# Designing a minibinder against a biotin carboxyl carrier protein

How do you cover a protein's oily side chains when charged ones sit right beside them? Burying hydrocarbon usually helps two proteins associate, but taking water away from a charge is costly unless a partner replaces it. This site on the biotin carboxyl carrier protein of acetyl-CoA carboxylase, from Planctomycetaceae, poses that problem to an 89-residue minibinder. All structures and effects described here are a model's predictions, plausible but untested by experiment.

Target sequence: MDEHSFHERIQSTPGDIDLLREYAHWLVTNKDPRGKHLIAELDVRDAKAQLIQSESDLFQMRSVRSCDFEWLDSILPLKVASPVAGKFYCAPAPDEPPFIKQGDFCFPDTIIGIVESLKVFHKIPATYSGIVDEIVVTPGASVTSGEVLIKLVRPQKPIAHGKQSN

Starting binder: QSEEEDYLFEEYYKAAEKVKDKLKKKPGKINLSGIPVIVEFKDDSLYIKDEEYGDLLAKIDLKNKGFGKKSFLAGYIAYMYIMYLKYNN

The predicted pose of the binder on its target:
Amino acid sequence: MDEHSFHERIQSTPGDIDLLREYAHWLVTNKDPRGKHLIAELDVRDAKAQLIQSESDLFQMRSVRSCDFEWLDSILPLKVASPVAGKFYCAPAPDEPPFIKQGDFCFPDTIIGIVESLKVFHKIPATYSGIVDEIVVTPGASVTSGEVLIKLVRPQKPIAHGKQSN
Amino acid sequence: QSEEEDYLFEEYYKAAEKVKDKLKKKPGKINLSGIPVIVEFKDDSLYIKDEEYGDLLAKIDLKNKGFGKKSFLAGYIAYMYIMYLKYNN
Repeated sequence: MDEHSFHERIQSTPGDIDLLREYAHWLVTNKDPRGKHLIAELDVRDAKAQLIQSESDLFQMRSVRSCDFEWLDSILPLKVASPVAGKFYCAPAPDEPPFIKQGDFCFPDTIIGIVESLKVFHKIPATYSGIVDEIVVTPGASVTSGEVLIKLVRPQKPIAHGKQSN
Repeated sequence: QSEEEDYLFEEYYKAAEKVKDKLKKKPGKINLSGIPVIVEFKDDSLYIKDEEYGDLLAKIDLKNKGFGKKSFLAGYIAYMYIMYLKYNN
């Protein structure tokens, strides 16, 4: 097998990671430094896929009642803090609904509030996927840098069966 | 245990059904833990691909429902996608 043949096969089946790993090992066998580089690229790619799988596994575990989530959330809290000191606003304008409320599902880019510092309005993202557990900050309160604004719990499907609490 | 997993899996199929008509018009995109993911609907199946590499991460067949790790992962992502649409739309 030569490099031309690898390139043709790769181009005909884009995204075939096993083929790309075969090519990378061939490069290493031929003492081509591109081989170790390609292996490192593929390892990053695999790690990203594994992260998604692990998040799915965790969601499944949290969605069945096999785990003490109150204990886990107490030792592994998920918090969103202000990056700056300033005044906290819970809504985009005084007559608009708050960005979030308890029980809302957040994604990393979900805006949870605004902190005004020196006439600059900082939109604060949730940073994590999760469910709003507690809004710690009082609307309109002054906050310091690093002050916790909200607490999240990691994603889970509410109680099995959906129709009943518990 | 397995009854709770069956219930969760049914919720996954419900999520995929809710989003399929929207996905027939164009693929969806969602950021999962910093990783951009494409959600596509084709041939009665939901396909989950990473955007950066195009790798098929997961698939769930809505016509011939079956259990499997790939279906379970796809269901999770479908559920996360419908929550995303609900709270980021």

At the start, the binder's second helix runs along a helical face of the target and reaches the target's F105 and F107. Its first helix lies against the target's F59, V64 and K157, while one of its loops meets the target's R45 and K48. Each trial changes the binder and is compared with the running best, initially the starting design.

1. What does N31E+Y76S do? Predicted affinity falls sharply. The binder's Y76, on the second helix, originally rests against the target's E55, S56 and F59, while its N31, on the first strand, only grazes the target's F107. The variant cannot be placed reliably, so its contacts are unknown. Shrinking a broad aromatic side chain to serine is a plausible cause, but the new glutamate may also contribute.

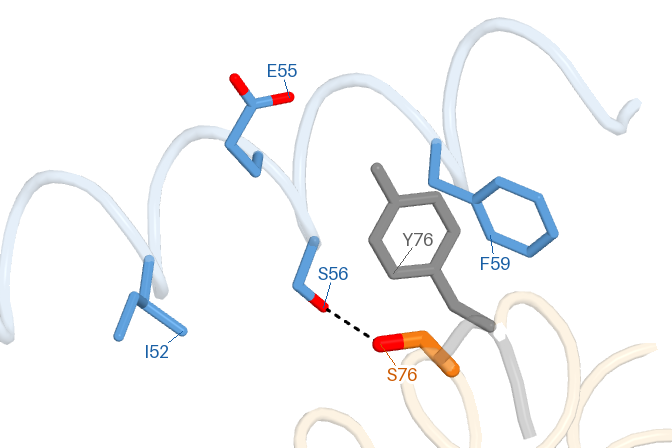
Y76S is shown with the old side chain in gray, the new one in orange, and the target's I52, E55, S56 and F59 in blue. Dashes in these pictures mark polar contacts in a single prediction; some don't hold up in repeat predictions, and the text doesn't count them.

2. How do the lysines of D55K+L73K fare? The calculation strongly disfavors them. In the running best, the binder's loop residue D55 forms a salt bridge with the target's R45, and its L73, on the second helix, leans on the target's Q53. No dependable arrangement emerges for the variant. Repulsion from the arginine and the cost of burying a charge are both reasonable suspects, and this trial cannot separate them.

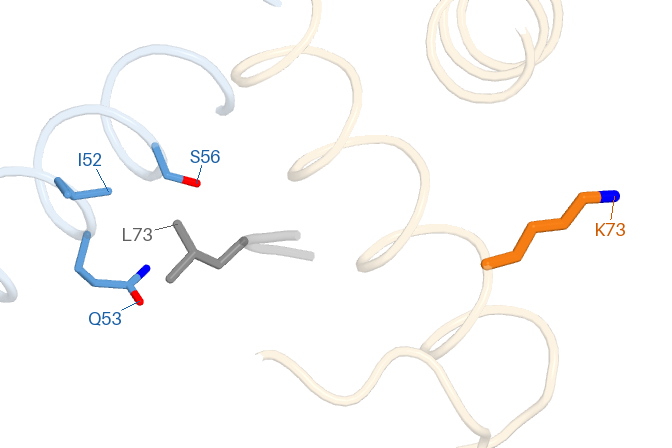
L73K is shown near the target's I52, Q53 and S56, with the variant laid onto the earlier design's pose.

3. What happens with Y87I, near the end of the second helix? Predicted binding is weaker. Tyrosine covers the target's D104 and F105, whereas isoleucine meets F105 and F107, and the binder's M80 picks up the target's F59. The new contacts look chemically reasonable, but a flat ring with a polar tip may better suit a spot where an acid adjoins a phenylalanine.

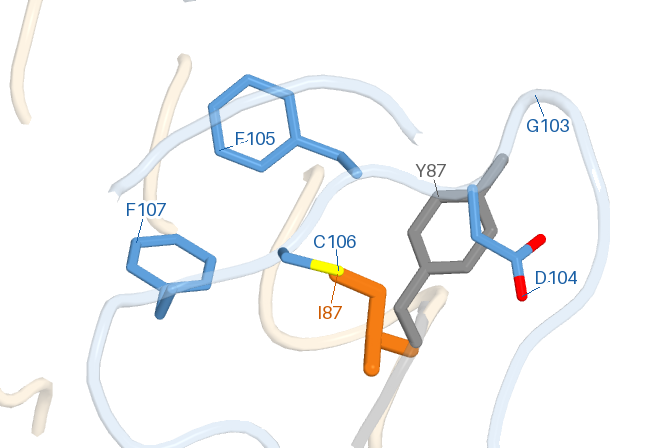
Y87I appears beside the target's D104, F105 and F107.

4. How does the second helix take L73F? The change is disfavored by the calculation. Leucine touches the target's Q53, and the larger ring also reaches I52 and S56, but the whole binder shifts. Its Y12 and N31 gain hydrogen bonds to the target's S63 and D109, respectively, while its L8 and E11 leave the target's K157. Extra bulk here seems to buy local contact at the expense of fit elsewhere.

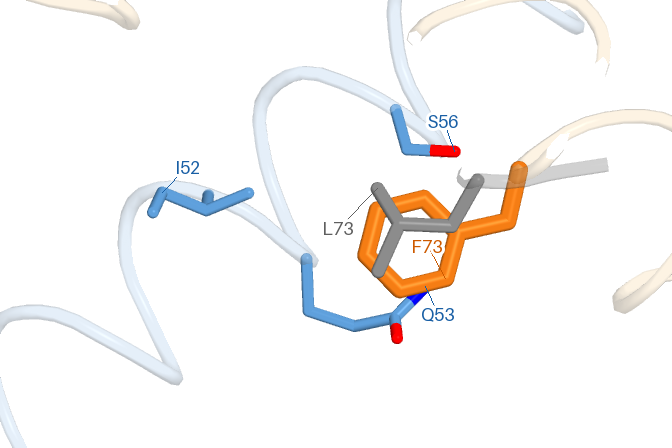
L73F is drawn against the target's I52, Q53 and S56.

5. And M80Q, on the same helix? Predicted affinity drops steeply. Methionine lies against the target's F105 and F107, and with glutamine the model finds no convincing way to seat the binder. The two side chains are similar in size, which points to polarity as the cause. Methionine's flexible thioether suits aromatic rings, whereas an amide needs hydrogen bonds that those rings supply poorly.

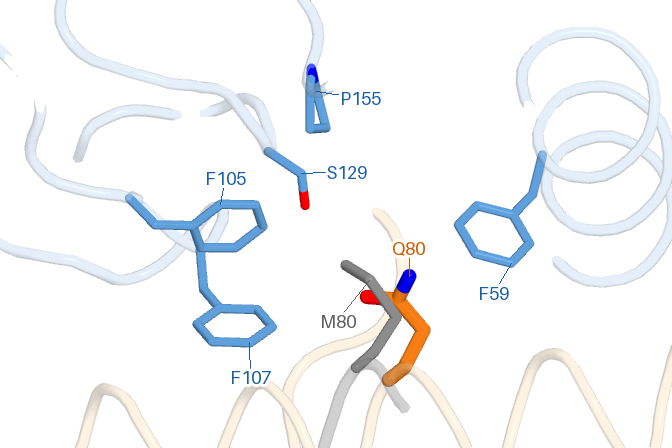
M80Q is shown among the target's F59, F105 and F107.

6. What comes of D55A+F72L? Predicted affinity rises, and both changes enter the running best. Alanine gives up the salt bridge to the target's R45 and settles against its G15 and I17. The binder's D50 now pairs with that arginine, and its Y53 gains contact with the target's I17 and a backbone hydrogen bond to G15. On the second helix, F72 had rested on the target's Q60, which leucine only brushes. A better-seated loop is an appealing explanation, although neither change is tested alone.

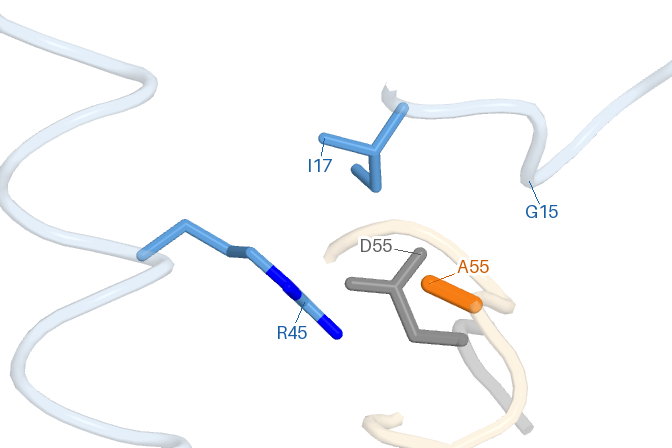
D55A appears with the target's G15, I17 and R45.

7. Where does L32Y+Y53H lead? Predicted binding is much weaker. The binder's Y53 occupies a patch formed by the target's I17, L20, L42 and R45, while its L32, on the first strand, hardly reaches the target's I52. The variant has no trustworthy placement. Histidine, smaller and more polar, may cover that patch poorly, but the added bulk on the strand could also be responsible.

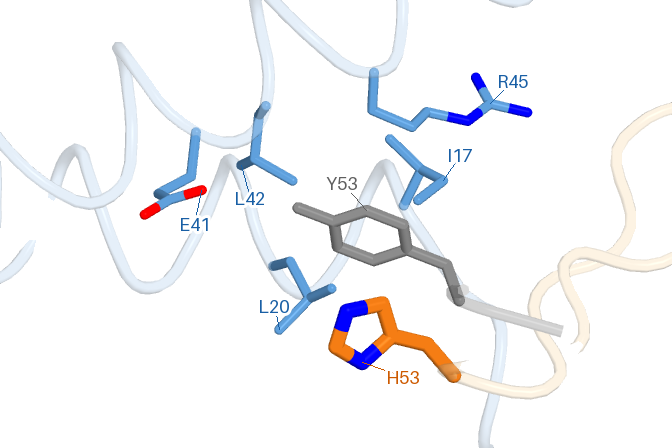
Y53H is shown by the target's I17, L20, L42 and R45, with the variant superimposed on the earlier design's pose.

8. What is the effect of A55H+K69S? The pair is heavily disfavored by the calculation. Histidine keeps alanine's contacts with the target's G15 and I17 and adds a hydrogen bond to R45, yet the binder's Y53 comes away from the target's I17 and L20. On the second helix, serine loses lysine's contact with the target's Q53. Crowding in the loop, the shorter helix side chain, or both may outweigh the new bond.

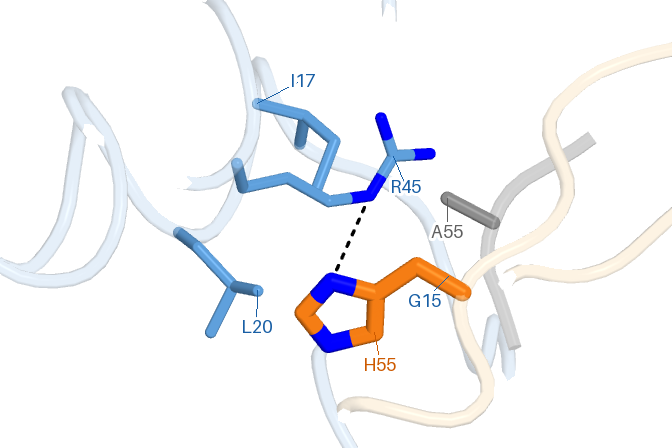
A55H is drawn beside the target's G15, I17, L20 and R45.

9. What if E11R reverses a charge on the first helix? Predicted affinity falls. Glutamate lies against the target's K157, whereas arginine finds no lasting partner. Elsewhere the binder's Y7 gains the target's H161, and its M80 loses the target's F107. The simplest reading is that an acid suits the neighboring lysine better than another positive charge does.

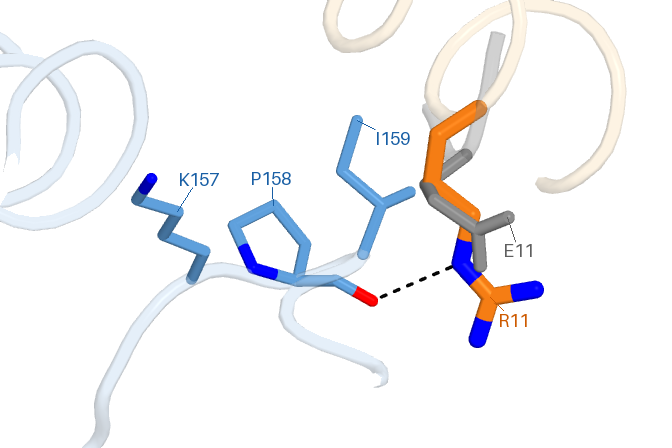
E11R appears near the target's K157, P158 and I159.

10. How does E5Q+L32W compare? Modelled binding is weaker. On the first helix, glutamine skims the target's V64, where glutamate had no steady contact. Tryptophan presses on the target's I52 more fully than leucine did and donates a hydrogen bond to its E55. However, the binder's Y7 and E11 lose the target's K157, and its I30 loses the target's F107. Those losses may outweigh the gains, though neither change can be singled out.

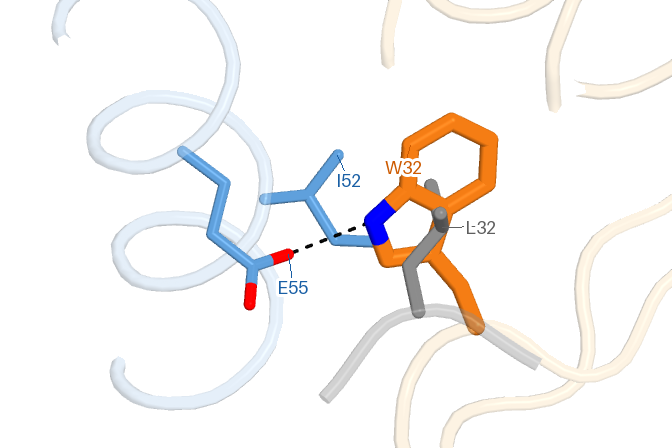
L32W is shown with the target's I52 and E55.

11. What about S33Y+L73I? Computed affinity falls a long way. The binder's loop residue S33 hydrogen-bonds to the target's E55, while tyrosine spreads over the target's L51, E55 and P108 and bonds to S129. Isoleucine keeps leucine's contact with the target's Q53 but not with I52. The binder's E52 also loses its salt bridge to the target's K48, and its Y7 and E11 leave the target's K157. Either the large ring or isoleucine's branching close to the helix backbone could disturb the fit.

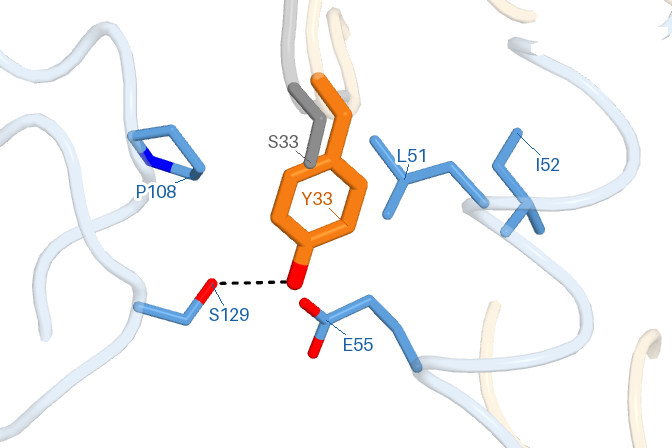
S33Y is drawn among the target's L51, E55, P108 and S129.

12. What follows from Y53D? Predicted affinity is essentially unchanged, and the running best keeps its tyrosine. Aspartate gives up the ring's contacts with the target's I17, L20 and L42, along with the backbone bond to G15, and forms a salt bridge with R45. Other contacts rearrange too, with the binder's L32 replacing its I35 against the target's I52. Charge pairing may roughly repay the lost hydrophobic contact.

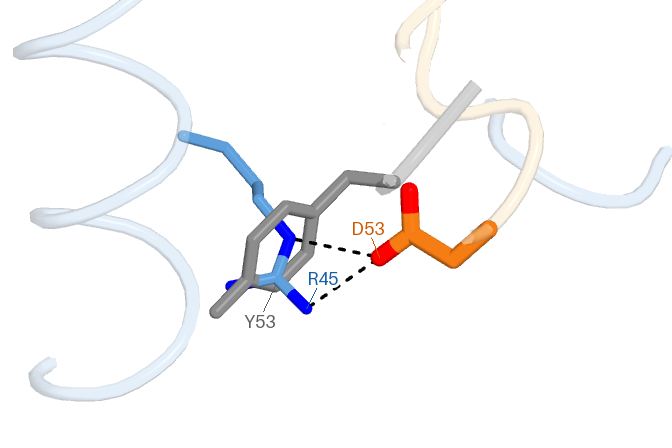
Y53D is shown beside the target's R45, with the old binder laid onto the new pose.

13. How does Y53L fare at the same position? Predicted binding is far weaker. Leucine retains the backbone bond to the target's G15 and touches I17 and R45, but no longer reaches L20 or L42. Contacts made by the binder's E4, Y7 and L8 are lost as well. Leucine apparently offers neither the reach of a six-membered ring nor the charge of aspartate, so being hydrophobic seems insufficient here.

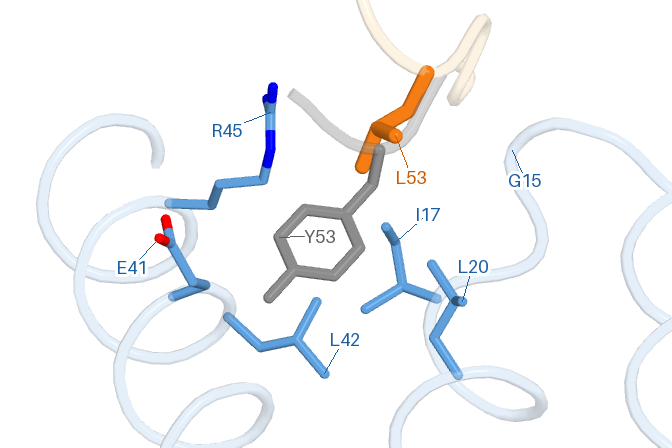
Y53L appears with the target's G15, I17, L20, L42 and R45.

14. What does the combination N31T+Y53L give? The calculation disfavors it by a wide margin. Threonine makes glancing contact with the target's D109, where asparagine had no steady partner. Of tyrosine's contacts, leucine keeps only the target's R45, and the binder's I30 slips off the target's F107. Since Y53L alone already carries a large penalty, it probably explains much of this one, and threonine does not rescue it.

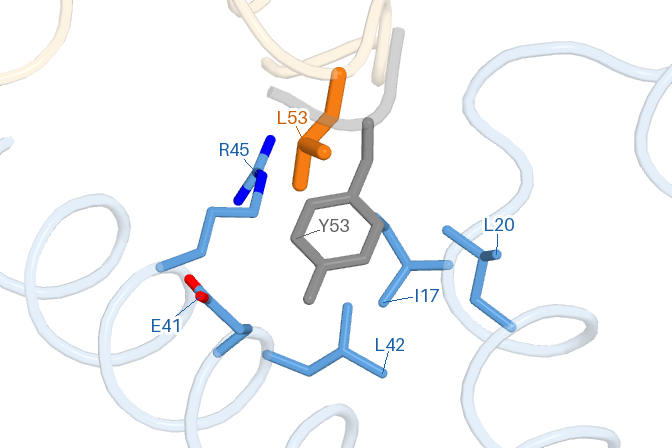
Y53L is drawn near the target's I17, L20, E41, L42 and R45.

15. What happens when Y53F removes the tyrosine's hydroxyl? Predicted binding is stronger, and the change joins the running best. Phenylalanine keeps the contacts with the target's I17, L20, L42 and R45. The backbone bond to the target's G15 disappears, as does the bond from the binder's S33 to the target's E55, so the contacts alone do not explain the gain. One possibility is that a plain ring costs less to bury in this largely oily patch.

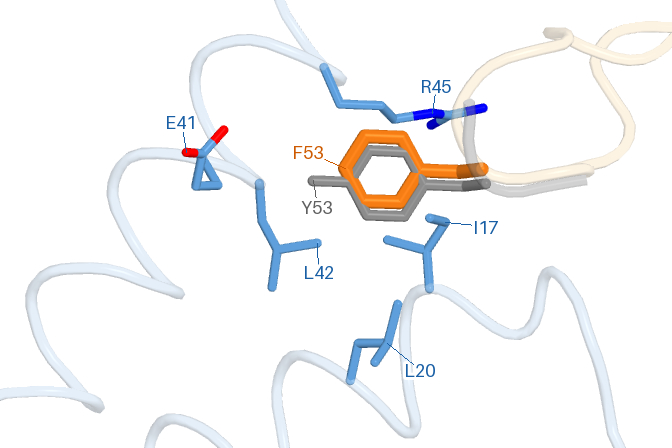
Y53F is shown against the target's I17, L20, L42 and R45.

The best design overall carries Y53F+D55A+F72L. Its predicted binding is much stronger than that of the starting design, and its interface is modelled with confidence.

Final binder: QSEEEDYLFEEYYKAAEKVKDKLKKKPGKINLSGIPVIVEFKDDSLYIKDEEFGALLAKIDLKNKGFGKKSLLAGYIAYMYIMYLKYNN

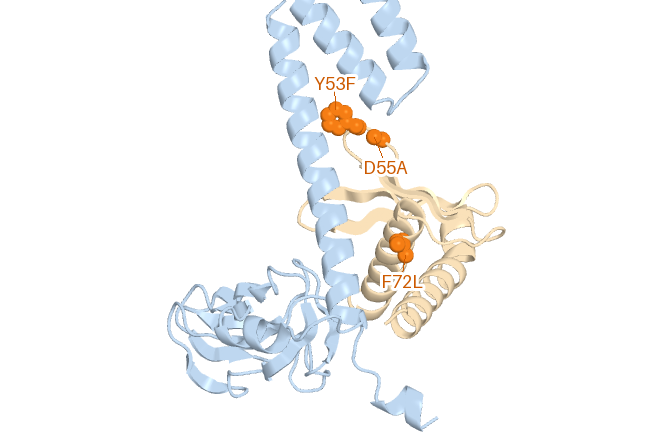
The whole final complex is shown with the target in pale blue, the binder in pale orange, and the side chains changed by Y53F, D55A and F72L as orange spheres.

So what does this target want from a binder? Along the second helix, the predictions favor aromatic and hydrophobic side chains. The binder's Y76 and Y79 cover the target's F59, and its M80, M83, Y84 and Y87 gather around the target's F105 and F107. Single changes favor methionine over glutamine at binder position 80, tyrosine over isoleucine at 87, and leucine over phenylalanine at 73.

In the binder's loop, the predictions favor phenylalanine at 53, spanning the target's I17, L20, L42 and R45. Aspartate there roughly matches tyrosine, while leucine does far worse. A small alanine at binder position 55 and leucine at 72 are favored as a pair. Around these hydrophobic contacts, the favored design sets acids beside positive charges, with the binder's D50, E52 and E11 facing the target's R45, K48 and K157, respectively.

The predictions argue against a polar side chain at binder position 80, a positive charge beside the target's K157, and bulk added just to make more contact. Variants with larger side chains at binder positions 32, 33, 55 or 73, most of them carrying a second change, all gain contacts locally, lose others elsewhere, and end with weaker predicted binding.